A glutamate stands out on one helix of this binding site, its negative charge set among leucines, an isoleucine and several basic side chains. It belongs to the target, the core-binding domain of the tyrosine recombinase XerS from Lactococcus lactis subsp. cremoris. The binder is a nanobody of 120 residues. All structures here are modelled, and every verdict on binding is a prediction drawn from them, not a measurement.

Target sequence: VMPPYVLEYYQSKLTIPYSLNTLYEYLKEYERFFSWLVDSGVADVDKITDVSLSVLENLTKRDLESFILYLRERPRLNTHSTRYGVSQTTINRTLSALSSLYKYLT

Starting nanobody: EVQLVESGGGLVQPGGSLTLSCAASGSIADINIVAWYRQAPGKKRELVAEIFKYGGTYYMDSVKGRFTISRDNAKNSVYLQMNSLRAEDTAVYYCAAIEPERWDFTSQHWGQGTLVTVSS

Predicted structure:
């Protein structure tokens, strides 16, 4: 379950011709991002549903760097890959999803 | 607008070393991410290493322990020290400046590239 403003964003995308597969993939990326906000302490809350809009508004360039490094170093979700640790395609999808959400919120 | 010039490429034997340089026209200290990419003939461009404004670095798995990225703000340059070079490192190497703005990373500035050839 996501913060209310993410649900509002999701509902707004349902009213236009938009690929449901893309939207579901974006929701997975948002869960990853909000989980990182909580786990890293950037958002001082216990649950991702409690992350306020002000946390997103107040992200610093240092916070952005930290998240990108986290994505670079994170193992691929639900896979065991012996060839590589980080997929550039996954990172690009995460950044596209965040860019879309951020444009909606501002 | 930042302009980047790569240098330091050349022909080197396997096991050899080479230092690539990326000189910036603007202040490199203000750029959030500087990265080295490479593209071998017939292959897609791939990320080799990144250095972040606040001190983080990243390396692709195949170059970890062999390549070192560094930043010299006084010389307005980023360097890629390449040791223990292998034939698969042969490629054109590109320096890129990435200025994230509200999670938009598509605005990148690229140099023209410098060729590294590893051959016996």
């Amino acid at each position: 379950v996501m913060p209310p403003y993410v649900l509002e964003y999701y509902q707004s995308k349902l009213t236009i011709p938009y690929s449901l597969n893309t939207l579901y993939e974006y929701l997975k990326e948002y869960e990853r991002f909000f989980s990182w906000l909580v786990d890293s302490g950037v958002a001082d809350v216990d649950k991702i549903t409690d992350v306020s809009l002000s946390v997103l508004e107040n992200l610093t360039k240092r916070d952005l760097e930290s998240f990108i490094l986290y994505l670079r170093e994170r193992p691929r979700l639900n896979t065991h890959s012996t060839r590589y640790g980080v997929s550039q395609t996954t990172i690009n999808r995460t950044l596209s999803a965040l860019s879309s959400l951020y444009k909606y919120l501002t | 607008e930042v302009q980047l010039v790569e240098s330091g490429g050349g022909l080197v034997q396997p096991g050899g070393s080479l230092t690539l340089s990326c000189a910036a026209s603007g202040s490199i200290a203000d750029i959030n991410i500087v990265a080295w990419y490479r593209q071998a003939p017939g292959k897609k461009r791939e990320l080799v290493a990144e250095i972040f404004k606040y001190g983080g670095t990243y390396y692709m798995d195949s170059v970890k322990g062999r390549f070192t990225i560094s930043r010299d703000n006084a010389k307005n340059s980023v360097y890629l020290q390449m040791n223990s070079l292998r034939a698969e490192d042969t490629a054109v190497y590109y320096c890129a400046a990435i200025e994230p703005e509200r999670w938009d990373f598509t605005s990148q500035h690229w140099g023209q590239g410098t060729l590294v050839t590893v051959s016996s």

Each candidate is made from the template, the best design so far, and compared with it. Mutations are always in the nanobody, and numbering runs sequentially along each chain instead of following an antibody scheme.

## Candidate 1: A29S

Is complex formation with the target favoured or disfavoured by A29S?

Prediction: Disfavoured. The mutation adds a hydroxyl to a small side chain in CDR1, the first binding loop. Neither the starting nanobody nor this candidate can be placed reliably on the target, so no contact explains the result. A29 stays.

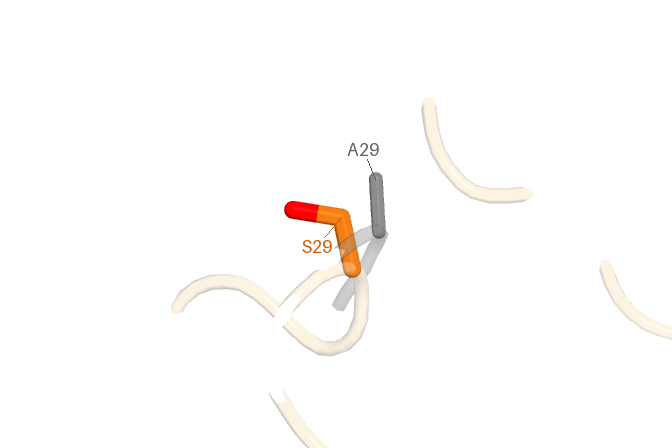
A29S, with the old side chain gray and the new one orange; target residues, blue in close-ups, are too distant to appear here. The close-ups each come from a single predicted structure, whose polar contacts are dashed; a bond that most other predictions lack is treated as absent in the text.

## Candidate 2: E50Q and Y54E

Does the variant with E50Q and Y54E outperform the template at binding?

Prediction: No, it underperforms. CDR2 loses a negative charge at one position and gains one in place of an aromatic ring at another. The binding geometry is uncertain before and after, and neither mutation can be blamed separately. Both are dropped.

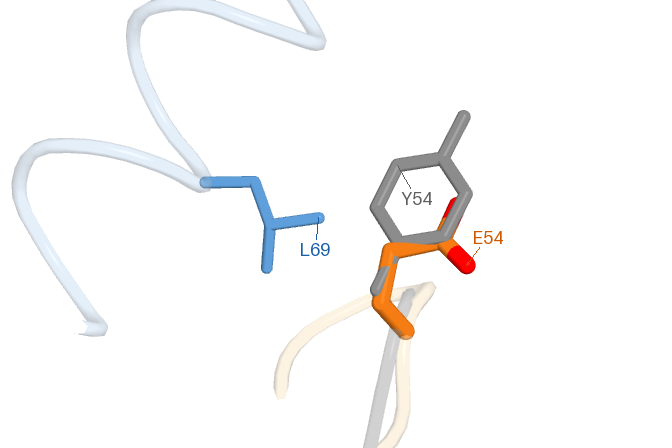
Y54E with target L69, the old binder laid onto the new pose.

## Candidate 3: F52K and G55H

How should the variant with F52K and G55H rank against the template in binding?

Prediction: Below it. In CDR2, a hydrophobic ring becomes a charged chain and a flexible glycine gains bulk. Neither design settles into a dependable pose, which leaves the cause open. The template is unchanged.

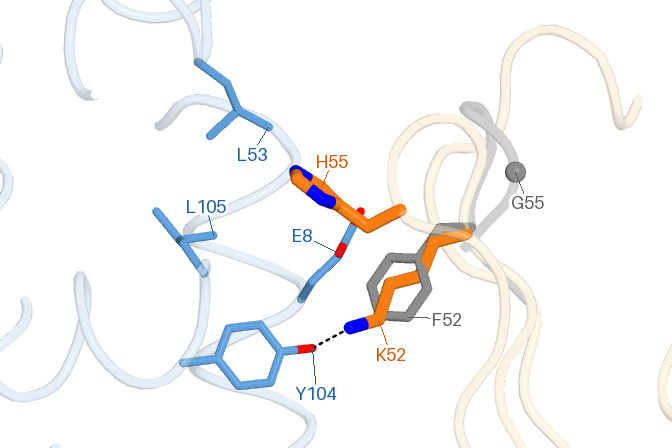
F52K and G55H with target E8, L53, Y104 and L105, the old binder laid onto the new pose.

## Candidate 4: Y54G

Does Y54G favour or disfavour formation of the complex?

Prediction: It disfavours it. Glycine removes this CDR2 side chain and loosens the backbone. The result suggests that the tyrosine is useful, although both models are too uncertain to show how. Y54 stays.

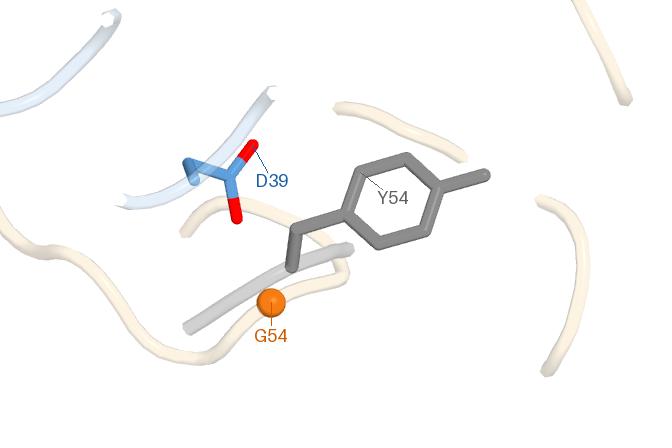
Y54G with target D39, the old binder laid onto the new pose.

## Candidate 5: I31A and P100I

Does the candidate carrying I31A and P100I outperform the template?

Prediction: Yes, it outperforms. The nanobody now takes a credible pose, with I100 in CDR3 resting against target L64, while A31 in CDR1 makes no consistent contact. Isoleucine offers a hydrophobic partner for leucine and lifts proline's constraint on the backbone. Either could help, but trimming position 31 may also matter, so the credit belongs to the pair. Both mutations enter the template.

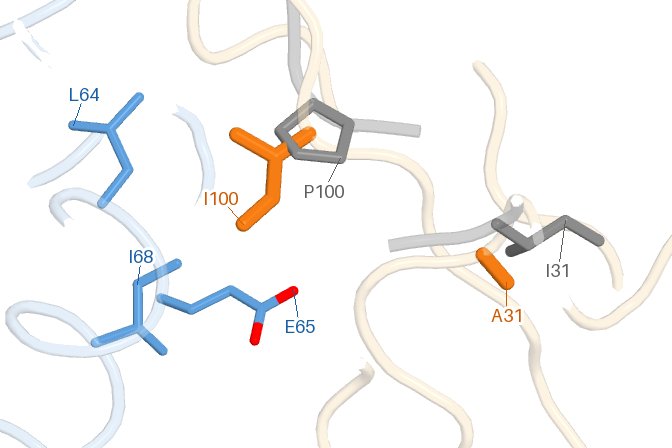
I31A and P100I with target L64, E65 and I68.

## Candidate 6: Y54S and W103F

Where does the variant with Y54S and W103F rank against the template?

Prediction: Below it. In the template, Y54 lies against target K61, R62 and E65, with a backbone hydrogen bond to E65. W103 in CDR3 touches target L64, L98 and Y102, with a backbone hydrogen bond to S99. With both side chains smaller, the pose becomes unreliable, possibly because less surface is buried. Neither mutation is kept.

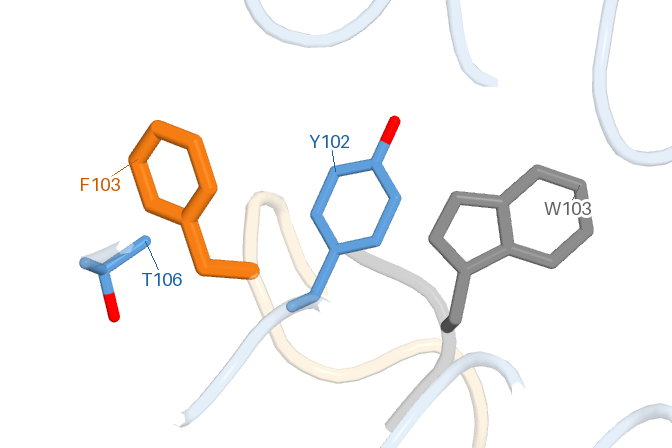
W103F with target Y102 and T106, the old binder laid onto the new pose.

## Candidate 7: K53S

Is complex formation favoured or disfavoured by K53S?

Prediction: Neither; formation is about the same. K53 in CDR2 only grazes target E65, whereas serine hydrogen-bonds to it through both backbone and side chain. Elsewhere, binder N32 gains contact with target K61, but binder I33 and Y54 lose their packing against target I68 and K61, respectively. These and other shifts may cancel out. The template keeps K53.

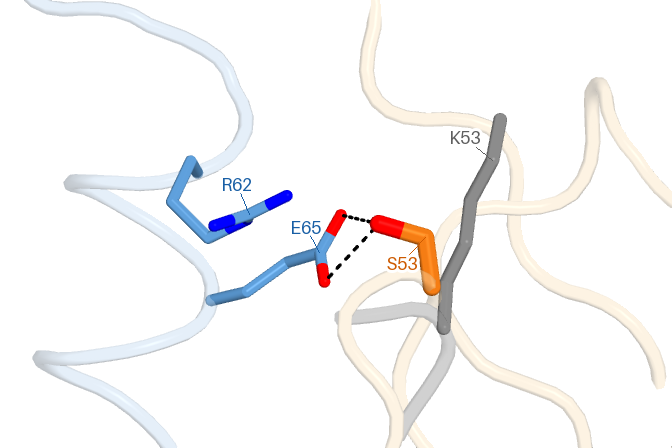
K53S with target R62 and E65.

## Candidate 8: F105I

Does the F105I variant outperform the template at binding?

Prediction: Yes, by a wide margin. Both residues at this CDR3 position press against target L95. The smaller, branched isoleucine may fit that helix surface more comfortably, but the contacts do not explain so large a gain. Binder N32 even loses its packing against target E65, and binder W103 its backbone hydrogen bond to target S99. F105I joins the template.

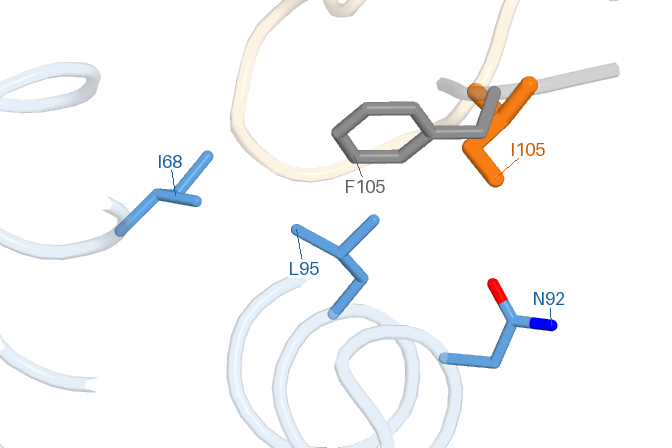
F105I with target I68, N92 and L95.

## Candidate 9: Y54D

How should the Y54D variant be ranked against the template?

Prediction: Far below it. The tyrosine covers target K61, R62 and E65, and with aspartate no trustworthy pose remains. An acid might seem suited to the lysine and arginine, but it probably offers too little packing surface and may be repelled by the glutamate. Y54 is retained.

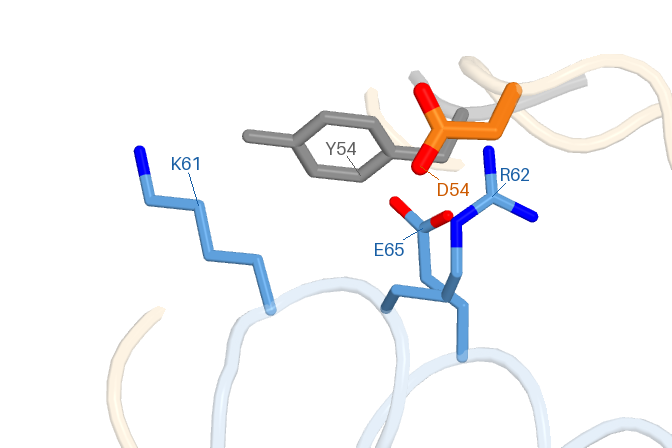
Y54D with target K61, R62 and E65.

## Candidate 10: N32R and F52Y

Do N32R and F52Y together favour or disfavour the complex?

Prediction: They disfavour it. N32 in CDR1 hydrogen-bonds to target E65. Arginine forms a salt bridge there and touches target K61 and L64, but brings its positive charge close to that lysine. Y52 keeps the phenylalanine's contacts with target E65, I68 and L69.

Binder D104 gains polar links to target S99 and K103, while binder I33 and I100 lose their hydrophobic contacts and K53 its backbone hydrogen bond. Repulsion and disturbed packing may outweigh the gains, though neither mutation is tested alone. Both are dropped.

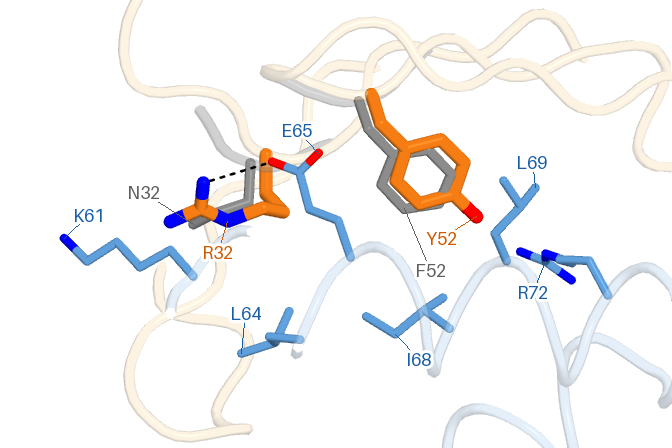
N32R and F52Y with target K61, L64, E65, I68, L69 and R72.

## Candidate 11: F52L and W103L

Does the variant with F52L and W103L bind better than the template?

Prediction: No, it underperforms badly. Binder F52 lies across target E65, I68 and L69, and W103 in this template nestles among target F33, L59, L64, F67, L95, L98, S99 and Y102. With leucines, the nanobody can no longer be placed with confidence. Hydrophobicity alone seems insufficient at one or both positions, and both rings stay.

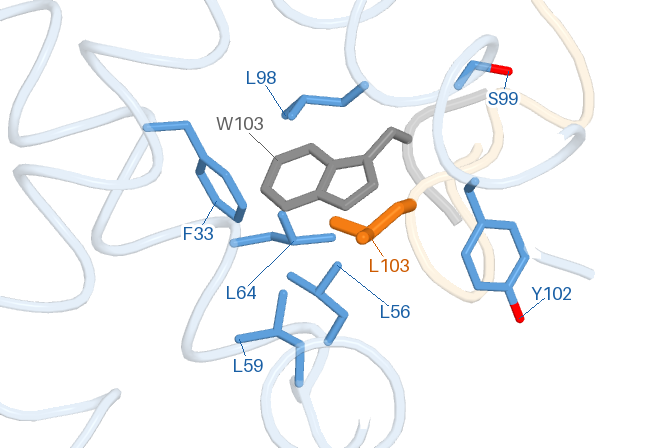
W103L with target F33, L56, L59, L64, L98, S99 and Y102.

## Candidate 12: I33M and F52K

Where does the candidate with I33M and F52K stand against the template?

Prediction: Far below it. I33 in CDR1 and F52 in CDR2 both touch target I68, and replacing them leaves no well-defined pose. Two flexible chains, one of them charged, probably cover this hydrophobic patch poorly, though their shares of the loss are unknown. The template stands.

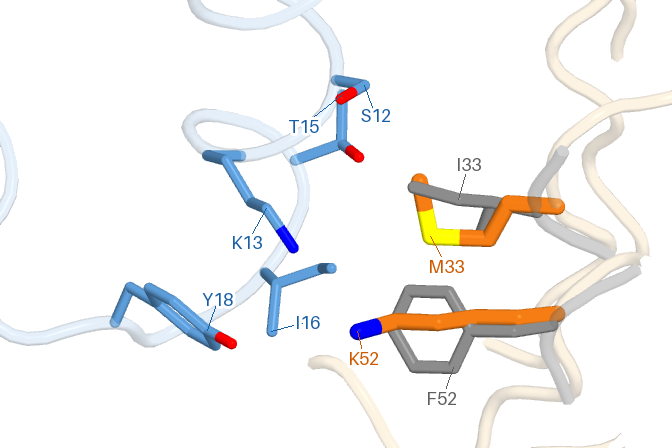
I33M and F52K with target S12, K13, T15, I16 and Y18, the old binder laid onto the new pose.

## Candidate 13: W103S

Is complex formation favoured or disfavoured by W103S?

Prediction: Strongly disfavoured. Of the pocket that surrounds the tryptophan, serine reaches only target Y102. Binder E50 also loses its packing against target R72, and new contacts from binder Y37 to target Q88 and binder D104 to target S99 do not compensate. This single mutation points to the large indole ring as an anchor, so W103 remains.

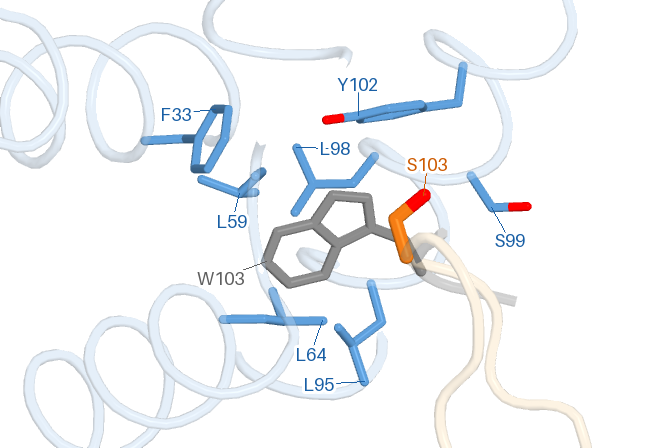
W103S with target F33, L59, L64, L95, L98, S99 and Y102.

## Candidate 14: K53S

Does K53S outperform the template now that it carries I105?

Prediction: Yes, slightly. Here K53 already makes a backbone hydrogen bond to target E65, and serine keeps it while adding one from its hydroxyl. Binder N32 regains packing against that glutamate, but target K61 loses its contact with binder Y54 and its salt bridge with binder E101. Such a trade may explain why the mutation is neutral in candidate 7 and only mildly helpful here. K53S is carried forward.

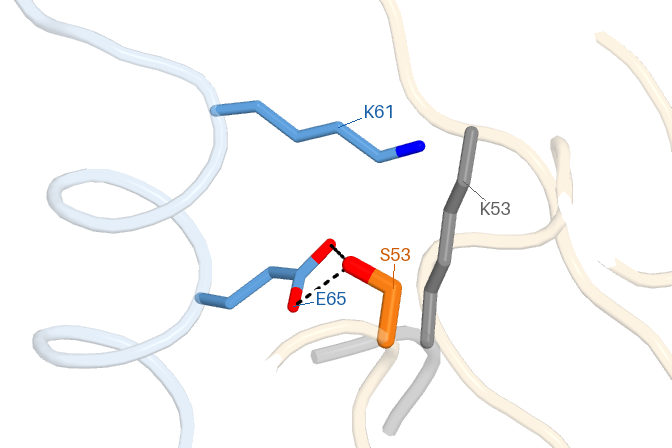
K53S with target K61 and E65.

## Candidate 15: F52K

How should F52K on its own be ranked against the template?

Prediction: Below it. Lysine reaches the same target residues as phenylalanine, E65, I68 and L69, while binder framework residues K44 and E46 gain contacts with target Y84 and R83, respectively. No lost contact explains the drop, but a slim, charged chain plausibly suits isoleucine and leucine less than a flat, nonpolar ring does. F52 stays.

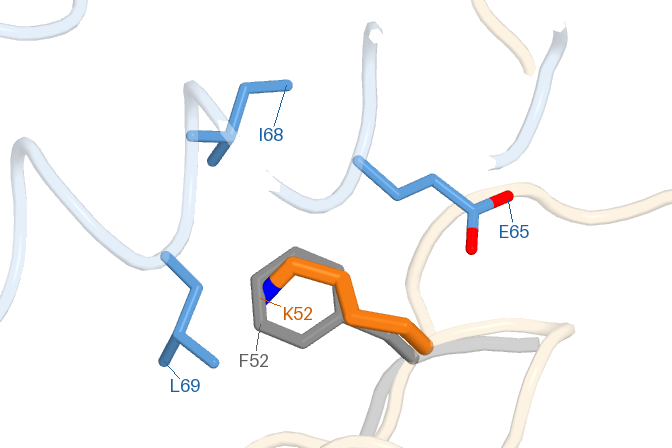
F52K with target E65, I68 and L69.

## Candidate 16: N32S and Y54G

Is the complex favoured or disfavoured by N32S with Y54G?

Prediction: Disfavoured. S32 loses the asparagine's hydrogen bond to target E65 and only brushes the helix. G54 makes backbone hydrogen bonds to target R62 and E65 but lacks the tyrosine's packing against them, and binder S53 loses its backbone bond to that glutamate. New framework contacts with target R83 and Y84, including one between like charges, apparently do not make up the difference. Neither mutation is kept.

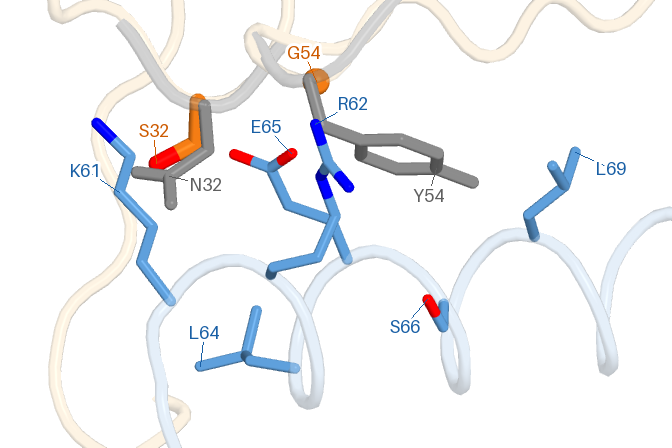
N32S and Y54G with target K61, R62, L64, E65, S66 and L69.

## Which design ranks highest?

Candidate 14 does. It carries I31A, K53S, P100I and F105I and is predicted to bind far better than the starting nanobody, with moderate confidence in the modelled interface.

Final sequence: EVQLVESGGGLVQPGGSLTLSCAASGSIADANIVAWYRQAPGKKRELVAEIFSYGGTYYMDSVKGRFTISRDNAKNSVYLQMNSLRAEDTAVYYCAAIEIERWDITSQHWGQGTLVTVSS

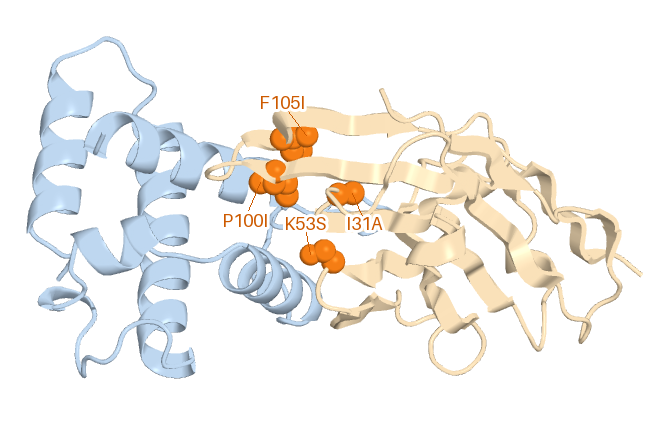
The whole final complex, with the target pale blue, the binder pale orange and the side chains that differ from the start as orange spheres.

## What does this target want from a binder?

The predictions favour a large aromatic anchor in the pocket formed by target F33, L64, F67, L98, S99 and Y102. Binder W103 supplies it, flanked by branched hydrophobic side chains: I100 against target L64 and I105 against target L95. At binder position 105, isoleucine ranks far above the larger phenylalanine.

Around target E65, the favoured design uses neutral hydrogen-bond partners, binder N32 and S53, with the ring of binder Y54 lying over target R62 and E65. Binder F52 covers target I68 and L69, joined at I68 by binder I33. Binder E50 forms a salt bridge with target R72, and binder D104 a hydrogen bond with target S99, though neither is tested alone.

The predictions argue against shrinking binder W103, putting lysine at position 52, or replacing Y54 with a small or acidic residue. They also caution against gaining a salt bridge at the cost of hydrophobic packing.